Tuning a nanobody against a DUF2849 domain-containing protein

The surface covered by this nanobody was mostly loop, including the target's N-terminus, flanked by short stretches of strand and a helix bearing both acidic and basic side chains. The target was a DUF2849 domain-containing protein from Alphaproteobacteria, possibly just one domain of it.

Target sequence: MALKIITANKVKNGAVVYLSAEKWSERINDSAVSSSEKEEKKLEEKAKKSVETQVVIDPYLIEVIQKNGNIVPTRYRELIRAKGPTTDPKLKKNN

Starting nanobody (VHH): EVQLVESGGGLVQAGGSLRLSCVASGIDGNLGTMAWYRQPPGNERDWVATIYDDVTEYADSVKGRFTVSRDNAKNTLYLQMNSLEPEDTATYYCWDNFNRIWGQGTLVTVSS

Co-folded model of the target and the binder:
């Protein structure tokens, strides 16, 4: 019912990242979007493997909506996190 | 391996209608969040419509003229396009958001 994506932080530089199908992206619109508990579990399994291989830390699901073809977090802290400063200055601009 | 194959494109007169299909193979279970995009000649790929469960959303430029739907028994996504305009000319792509997979596209040409 609710749409969800996974966010985490990169181990290398602490950047805010989002799980795409095969990799992690600093662009929230690259996220793989789950629409069911089955798909959420698949995303969580991929995230767990990325923790085990030390690519990311602290992965968690966040609720999103789609608006005009864009992925938008429903919680304010996650909206700010997606737009906020990272260790990569190139991502301060609009995603 | 997930694959998407679009069909139904072609040449149509302005004011006409066309139905596009996107057949998904290699999907484990039902289709998740699916979308249609289009790429007009010489331009970037633009979002057209999204569907998940019974929820649909449309770009303003197609709202009221296009309808996205799906048949889970056939793992097929549809785009019904009515009142076509020359500006609708584009290659239309099916998108699986969960698997992050594009189809190869189907060309729609609307002549005036």
């Amino acid at each position: 019912m609710a749409l969800k994506i996974i966010t985490a932080n990169k181990v290398k530089n602490g950047a805010v990242v989002y799980l795409s199908a095969e990799k992690w992206s600093e662009r929230i619109n690259d996220s793989a979007v789950s629409s069911s508990e089955k798909e959420e579990k698949k995303l969580e399994e991929k995230a767990k493997k990325s923790v085990e291989t030390q690519v990311v830390i602290d992965p968690y699901l966040i609720e999103v909506i789609q608006k005009n073809g864009n992925i938008v977090p429903t919680r304010y802290r996650e909206l700010i996190r997606a737009k906020g400063p990272t260790t990569d200055p190139k991502l301060k601009k609009n995603n | 391996e997930v694959q998407l194959v679009e069909s139904g494109g072609g040449l149509v007169q302005a004011g006409g209608s066309l139905r596009l299909s996107c057949v998904a193979s290699g999907i484990d279970g039902n289709l998740g969040t699916m979308a249609w995009y289009r790429q007009p000649p010489g331009n970037e790929r633009d979002w057209v419509a999204t569907i998940y469960d019974d929820v649909t959303e449309y770009a303003d430029s197609v709202k009221g003229r296009f309808t996205v739907s799906r048949d889970n028994a056939k793992n097929t996504l549809y785009l019904q396009m009515n009142s076509l305009e020359p500006e609708d000319t584009a290659t239309y792509y099916c998108w699986d958001n969960f698997n992050r997979i594009w189809g190869q596209g189907t060309l729609v040409t609307v002549s005036s």

All structures here were predicted, and every effect comes from a computed assessment of the interface, with nothing measured. Numbering runs sequentially along each chain and follows no antibody scheme. At each step, a script made one replacement in the working design, meaning the best nanobody so far.

1. D53->K changed a CDR2 aspartate that only grazed target M1. In its presence, predicted binding appeared essentially unaffected, and D53 stayed. The lysine packed against M1 and hydrogen-bonded to the backbone of target S35. New contacts and a reversed charge brought no clear gain, which suggests a tolerant position.

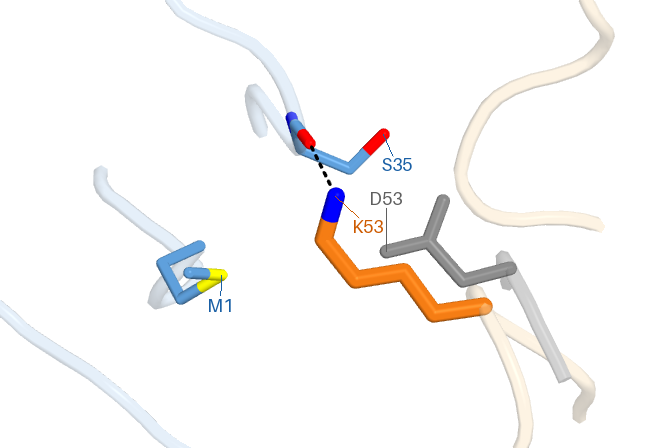
D53->K beside target M1 and S35, with the old side chain gray, the new one orange and target residues blue. These views use one predicted model apiece and draw its polar contacts as dashes; the text follows the consensus of the predictions, so the two can differ.

2. Y52->R replaced the CDR2 tyrosine that rested on target L3. Per the model, it probably impaired recognition severely, and it was discarded. No reliable pose emerged, so there were no new contacts to inspect. An aromatic ring offers leucine a broad nonpolar face, which a flexible, charged arginine presumably could not match.

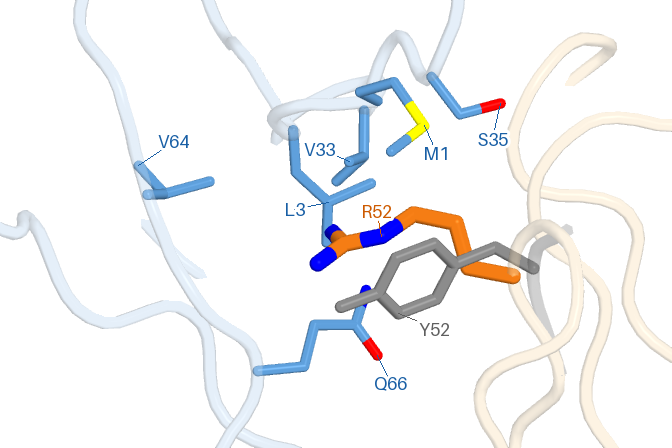
Y52->R overlaid on the earlier pose, near target M1, L3, V33, S35, V64 and Q66.

3. D28->W put a large aromatic in place of the CDR1 aspartate that formed salt bridges with K38 and K42 on the target helix. The variant was predicted to lower affinity sharply and was dropped. The model could not place it with confidence. Tryptophan cannot pair with lysine's charge as a carboxylate does, and its bulk may have added to the cost.

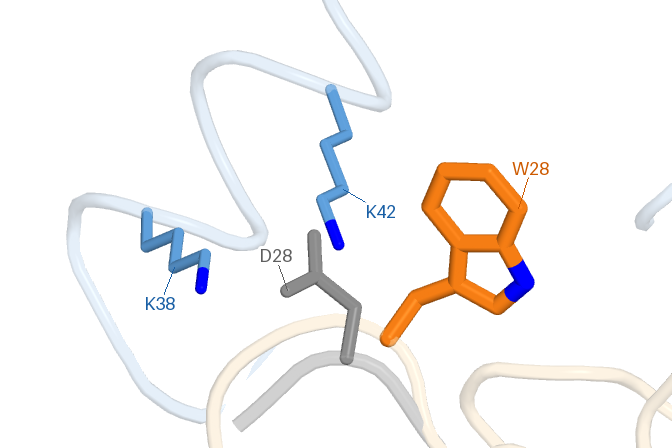
D28->W overlaid on the earlier pose, with target K38 and K42.

4. E57->D shortened a CDR2 glutamate that lay against target K67 and hydrogen-bonded to the backbone of target N68. Due to this replacement, the modelled interaction was reinforced, and the variant became the working design. Aspartate kept the N68 bond but gave up the packing on K67. The contacts alone did not explain the gain, though a shorter, less flexible side chain may hold the same bond at less cost.

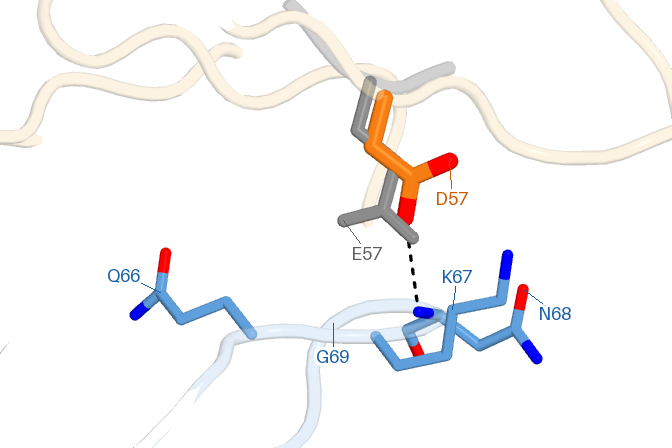
E57->D beside target Q66, K67, N68 and G69.

5. D28->N swapped the CDR1 acid, now paired with target K42, for its amide. This made predicted binding much weaker, so D28 remained. The complex no longer had a dependable pose. Because asparagine is nearly the same size and shape as aspartate, this step pointed to the negative charge itself, an explanation that also fits the tryptophan result.

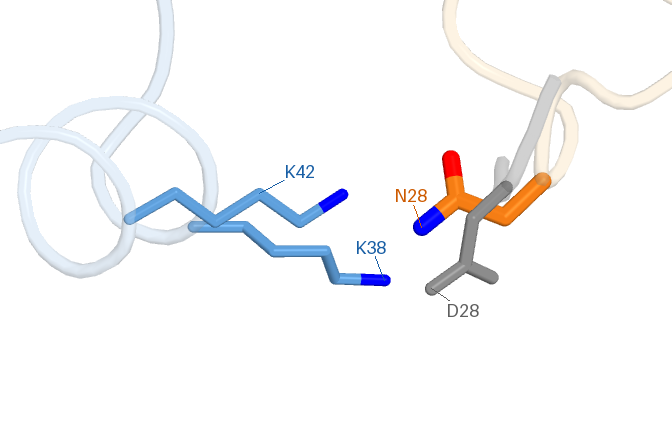
D28->N overlaid on the earlier pose, with target K38 and K42.

6. N99->H altered a CDR3 asparagine that just brushed target A21. With histidine present, computed binding appeared greatly diminished, and the variant was set aside. Its placement was uncertain, and so faint an original contact does not account for the loss. The asparagine may have helped shape the loop between binder F98 and R100.

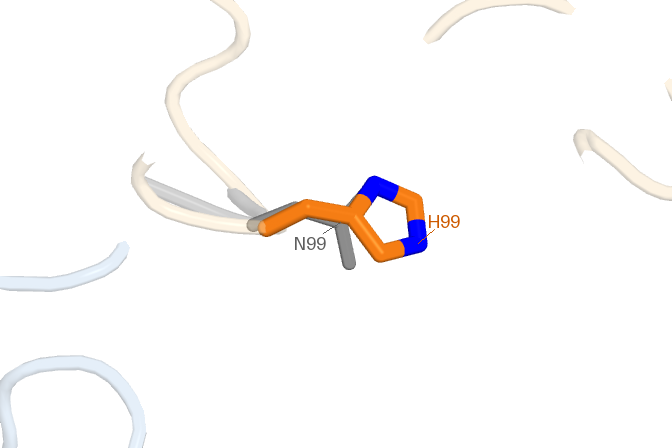
N99->H overlaid on the earlier pose, with no target residue close enough to draw.

7. T33->R lengthened a CDR1 threonine in light contact with target L3, V33, S35 and Q66. The model indicated that recognition probably suffered badly, and T33 was kept. No trustworthy complex was obtained. With target residues already close around a small side chain, there was likely no room for arginine.

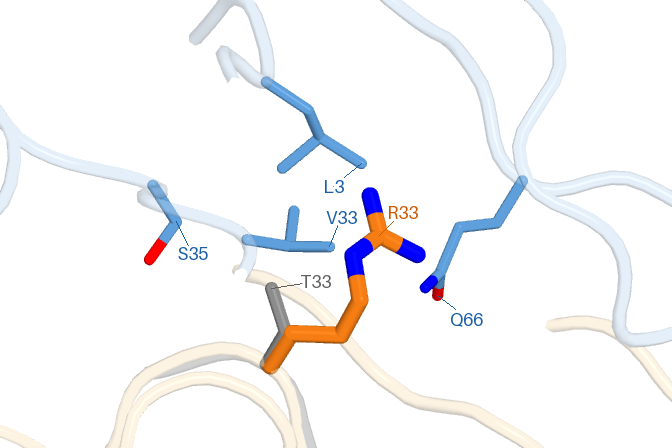
T33->R overlaid on the earlier pose, among target L3, V33, S35 and Q66.

8. F98->L replaced the CDR3 phenylalanine that packed across target V33, S34, E39, K42 and L43. The variant was classed as strongly affinity-lowering in the prediction and went no further. It had no well-defined pose. Leucine is also hydrophobic, so the ring's size and flat shape probably mattered for covering this patch between loop and helix.

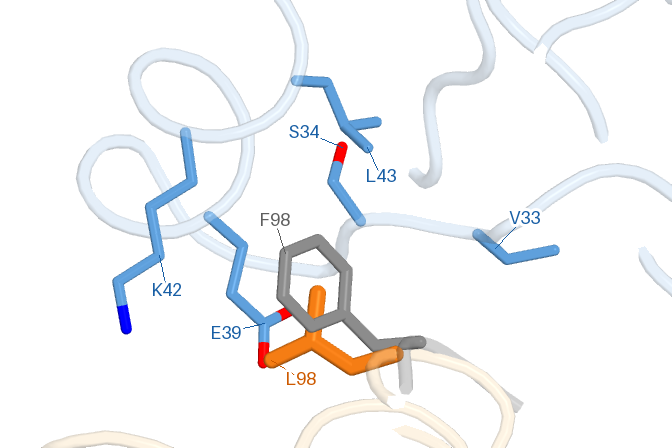
F98->L overlaid on the earlier pose, with target V33, S34, E39, K42 and L43.

9. T50->K changed a CDR2 threonine that lightly touched target Q66. Due to the lysine, the predicted interaction was heavily undermined, and the working design stood. The model settled on no convincing arrangement. A long cation may have crowded Q66 or been repelled by neighboring target K67.

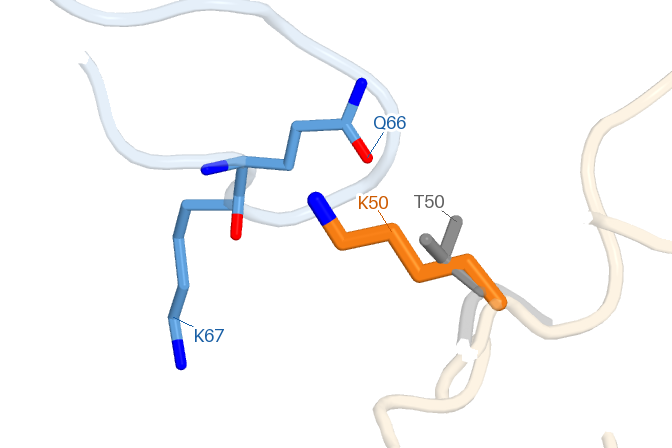
T50->K overlaid on the earlier pose, near target Q66 and K67.

10. Y52->D put a short acid in place of the tyrosine on target L3. It made modelled binding far weaker and was rejected, again without a reliable pose. Charged replacements of both signs had now fared poorly here, so loss of the ring's packing was the simplest shared explanation.

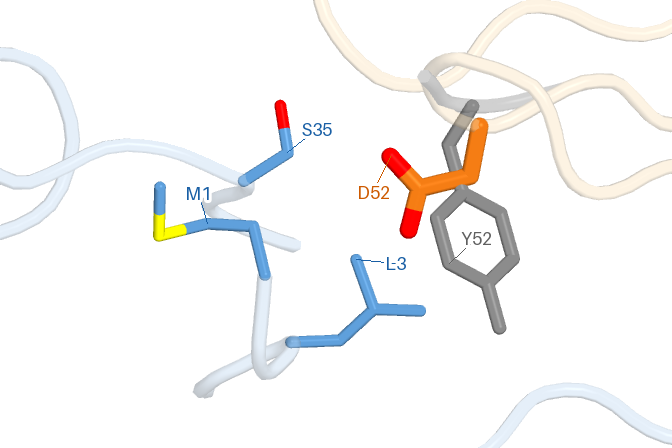
Y52->D overlaid on the earlier pose, near target M1, L3 and S35.

11. R100->L replaced the CDR3 arginine that lay along target A21, D30, S31 and A32 and hydrogen-bonded to S20 and the backbones of D30 and S31. In the presence of leucine, predicted binding appeared much diminished, so R100 stayed. The binding geometry could not be established. Leucine is shorter and has no side-chain donors, so it presumably left that polar network unserved.

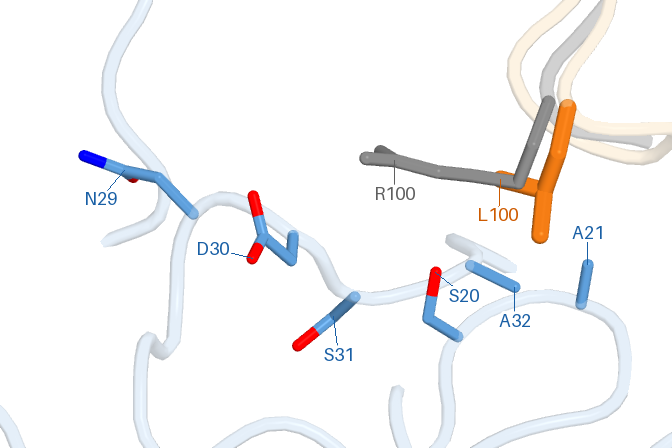
R100->L overlaid on the earlier pose, with target S20, A21, N29, D30, S31 and A32.

12. N97->D added a negative charge to a CDR3 position that packed against target V33. Per the model, this probably did major harm to recognition, and it was not retained. No credible pose was found. Since the shape hardly changed, the likely cost was a carboxylate pressed against a nonpolar residue, or the loss of the amide's donor group.

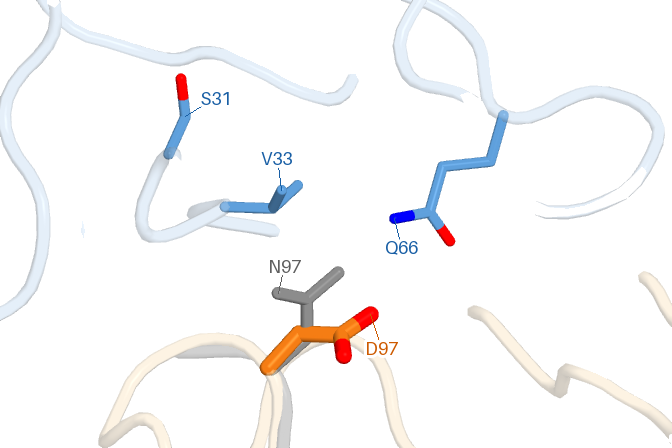
N97->D overlaid on the earlier pose, near target S31, V33 and Q66.

13. G32->A added a methyl group to a CDR1 glycine that skimmed target S35 and E39. The variant was predicted to be strongly affinity-lowering, and glycine was kept. Its pose was too uncertain to interpret. The gap may have been too tight for even a methyl, or the loop may have needed backbone angles that favor glycine.

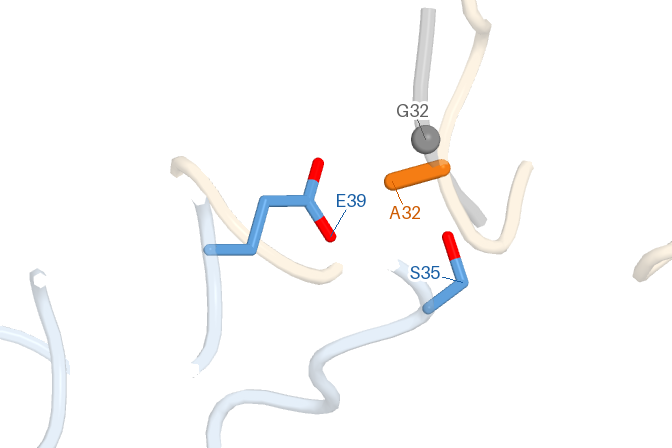
G32->A beside target S35 and E39.

14. N97->Q extended the amide that packed on target V33 by one carbon. The computed interaction was largely undisturbed, and N97 remained. Glutamine kept the V33 packing, made a backbone-to-backbone hydrogen bond with that residue and also bonded to target Q66. Meanwhile, binder R100 gained packing on target S20 but lost it on A21 and S31, so the changes may have cancelled. Taken with step 12, this suggested that a neutral amide mattered more than exact length.

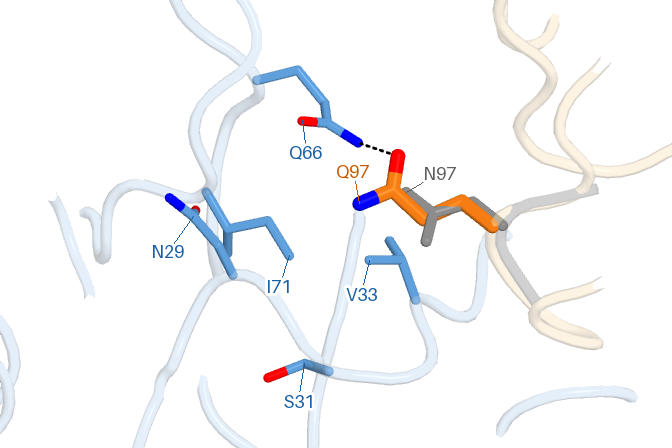
N97->Q with target N29, S31, V33, Q66 and I71.

15. T33->S removed a methyl group from the threonine that grazed target L3, V33, S35 and Q66. This made predicted binding much stronger, and the variant became the working design. Serine hydrogen-bonded to Q66. Elsewhere, binder N97 gained a backbone-to-backbone bond with target V33, and binder R100 gained packing on target S20. Losing the methyl probably freed the hydroxyl to turn and let the surfaces settle together, consistent with the crowding inferred for arginine.

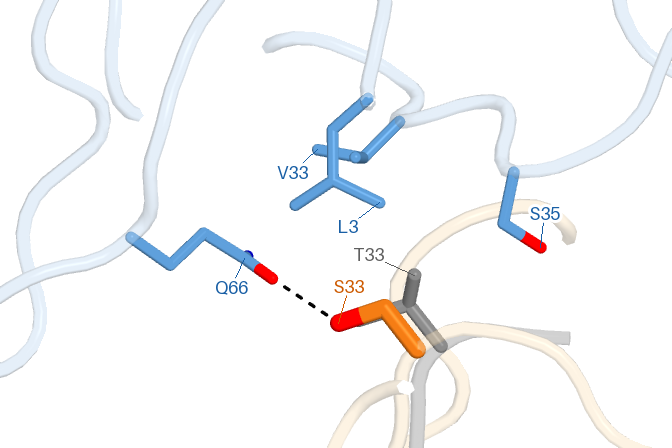
T33->S among target L3, V33, S35 and Q66.

16. D57->M replaced the CDR2 aspartate that hydrogen-bonded to the backbone of target N68. With methionine in place, modelled binding appeared drastically diminished, so D57 stayed. The model could not dock the variant reliably. Both acids tried here had made the N68 bond, and methionine's weakly polar thioether was probably a poor substitute.

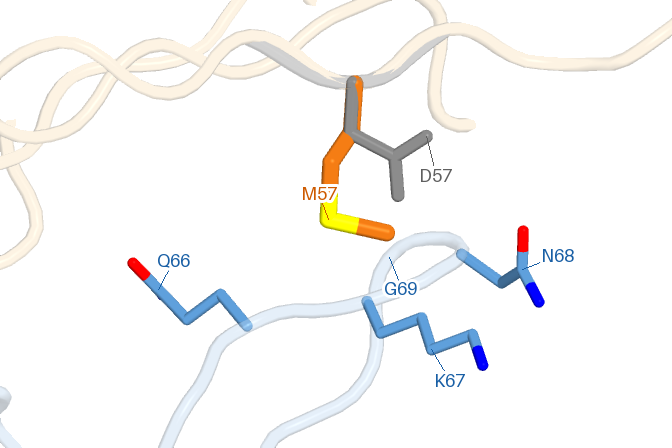
D57->M overlaid on the earlier pose, beside target Q66, K67, N68 and G69.

17. R100->P exchanged the arginine that packed on target S20, A21 and D30 through A32, and bonded to S20, D30 and S31, for proline. According to the model, recognition was probably severely impaired, and the variant was discarded. It lacked a dependable pose. Like leucine, proline could not supply arginine's reach or hydrogen bonds, and it may also have distorted CDR3.

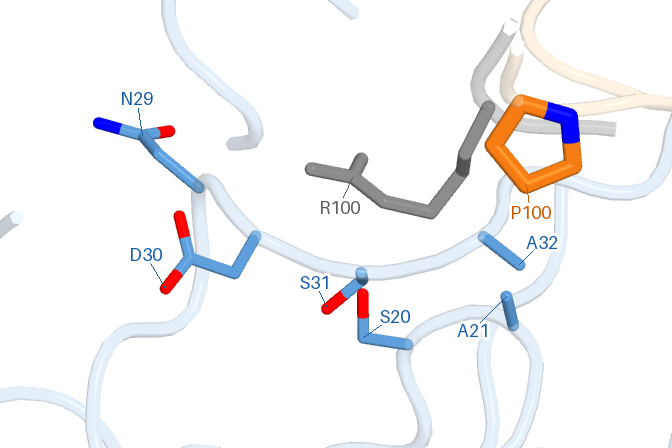
R100->P overlaid on the earlier pose, with target S20, A21, N29, D30, S31 and A32.

The best design overall carried T33->S/E57->D. It was predicted to bind far better than the starting nanobody, with a confidently modelled interface.

Final nanobody: EVQLVESGGGLVQAGGSLRLSCVASGIDGNLGSMAWYRQPPGNERDWVATIYDDVTDYADSVKGRFTVSRDNAKNTLYLQMNSLEPEDTATYYCWDNFNRIWGQGTLVTVSS

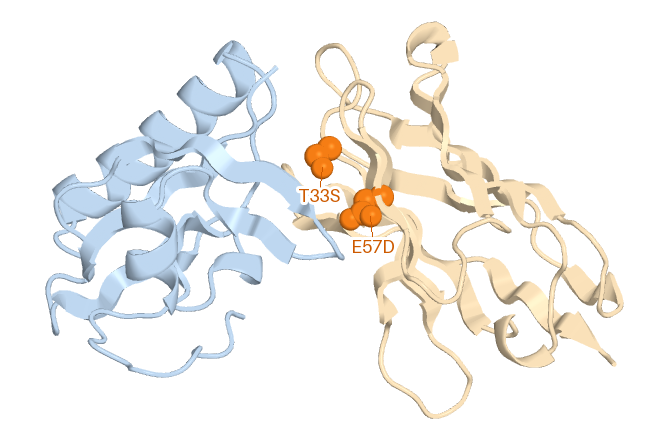
The final complex, with the target pale blue, the binder pale orange and the side chains that differ from the start as orange spheres.

For this target, the predictions favored aromatic rings at binder positions 52, against target L3, and 98, across the patch from V33 and S34 to L43. They favored arginine at 100, bonding to target S20 and the backbone of D30 and S31. Aspartate suited position 28, where it paired with target K38 in the final model, and position 57, where it held the backbone of target N68. Framework W47 also packed on target N68 and G69, but was never varied.

Between these anchors, the predictions preferred small or neutral residues: glycine at 32, serine at 33 and threonine at 50 (the latter two both meeting target Q66), an amide at 97 against target V33, and asparagine at 99. Position 53 accepted either charge. The changes to avoid were removing the rings, neutralizing 28, 57 or 100, putting an acid at 97, and adding bulk at 32, 33, 50 or 99, where even a faint contact did not mean there was room to grow.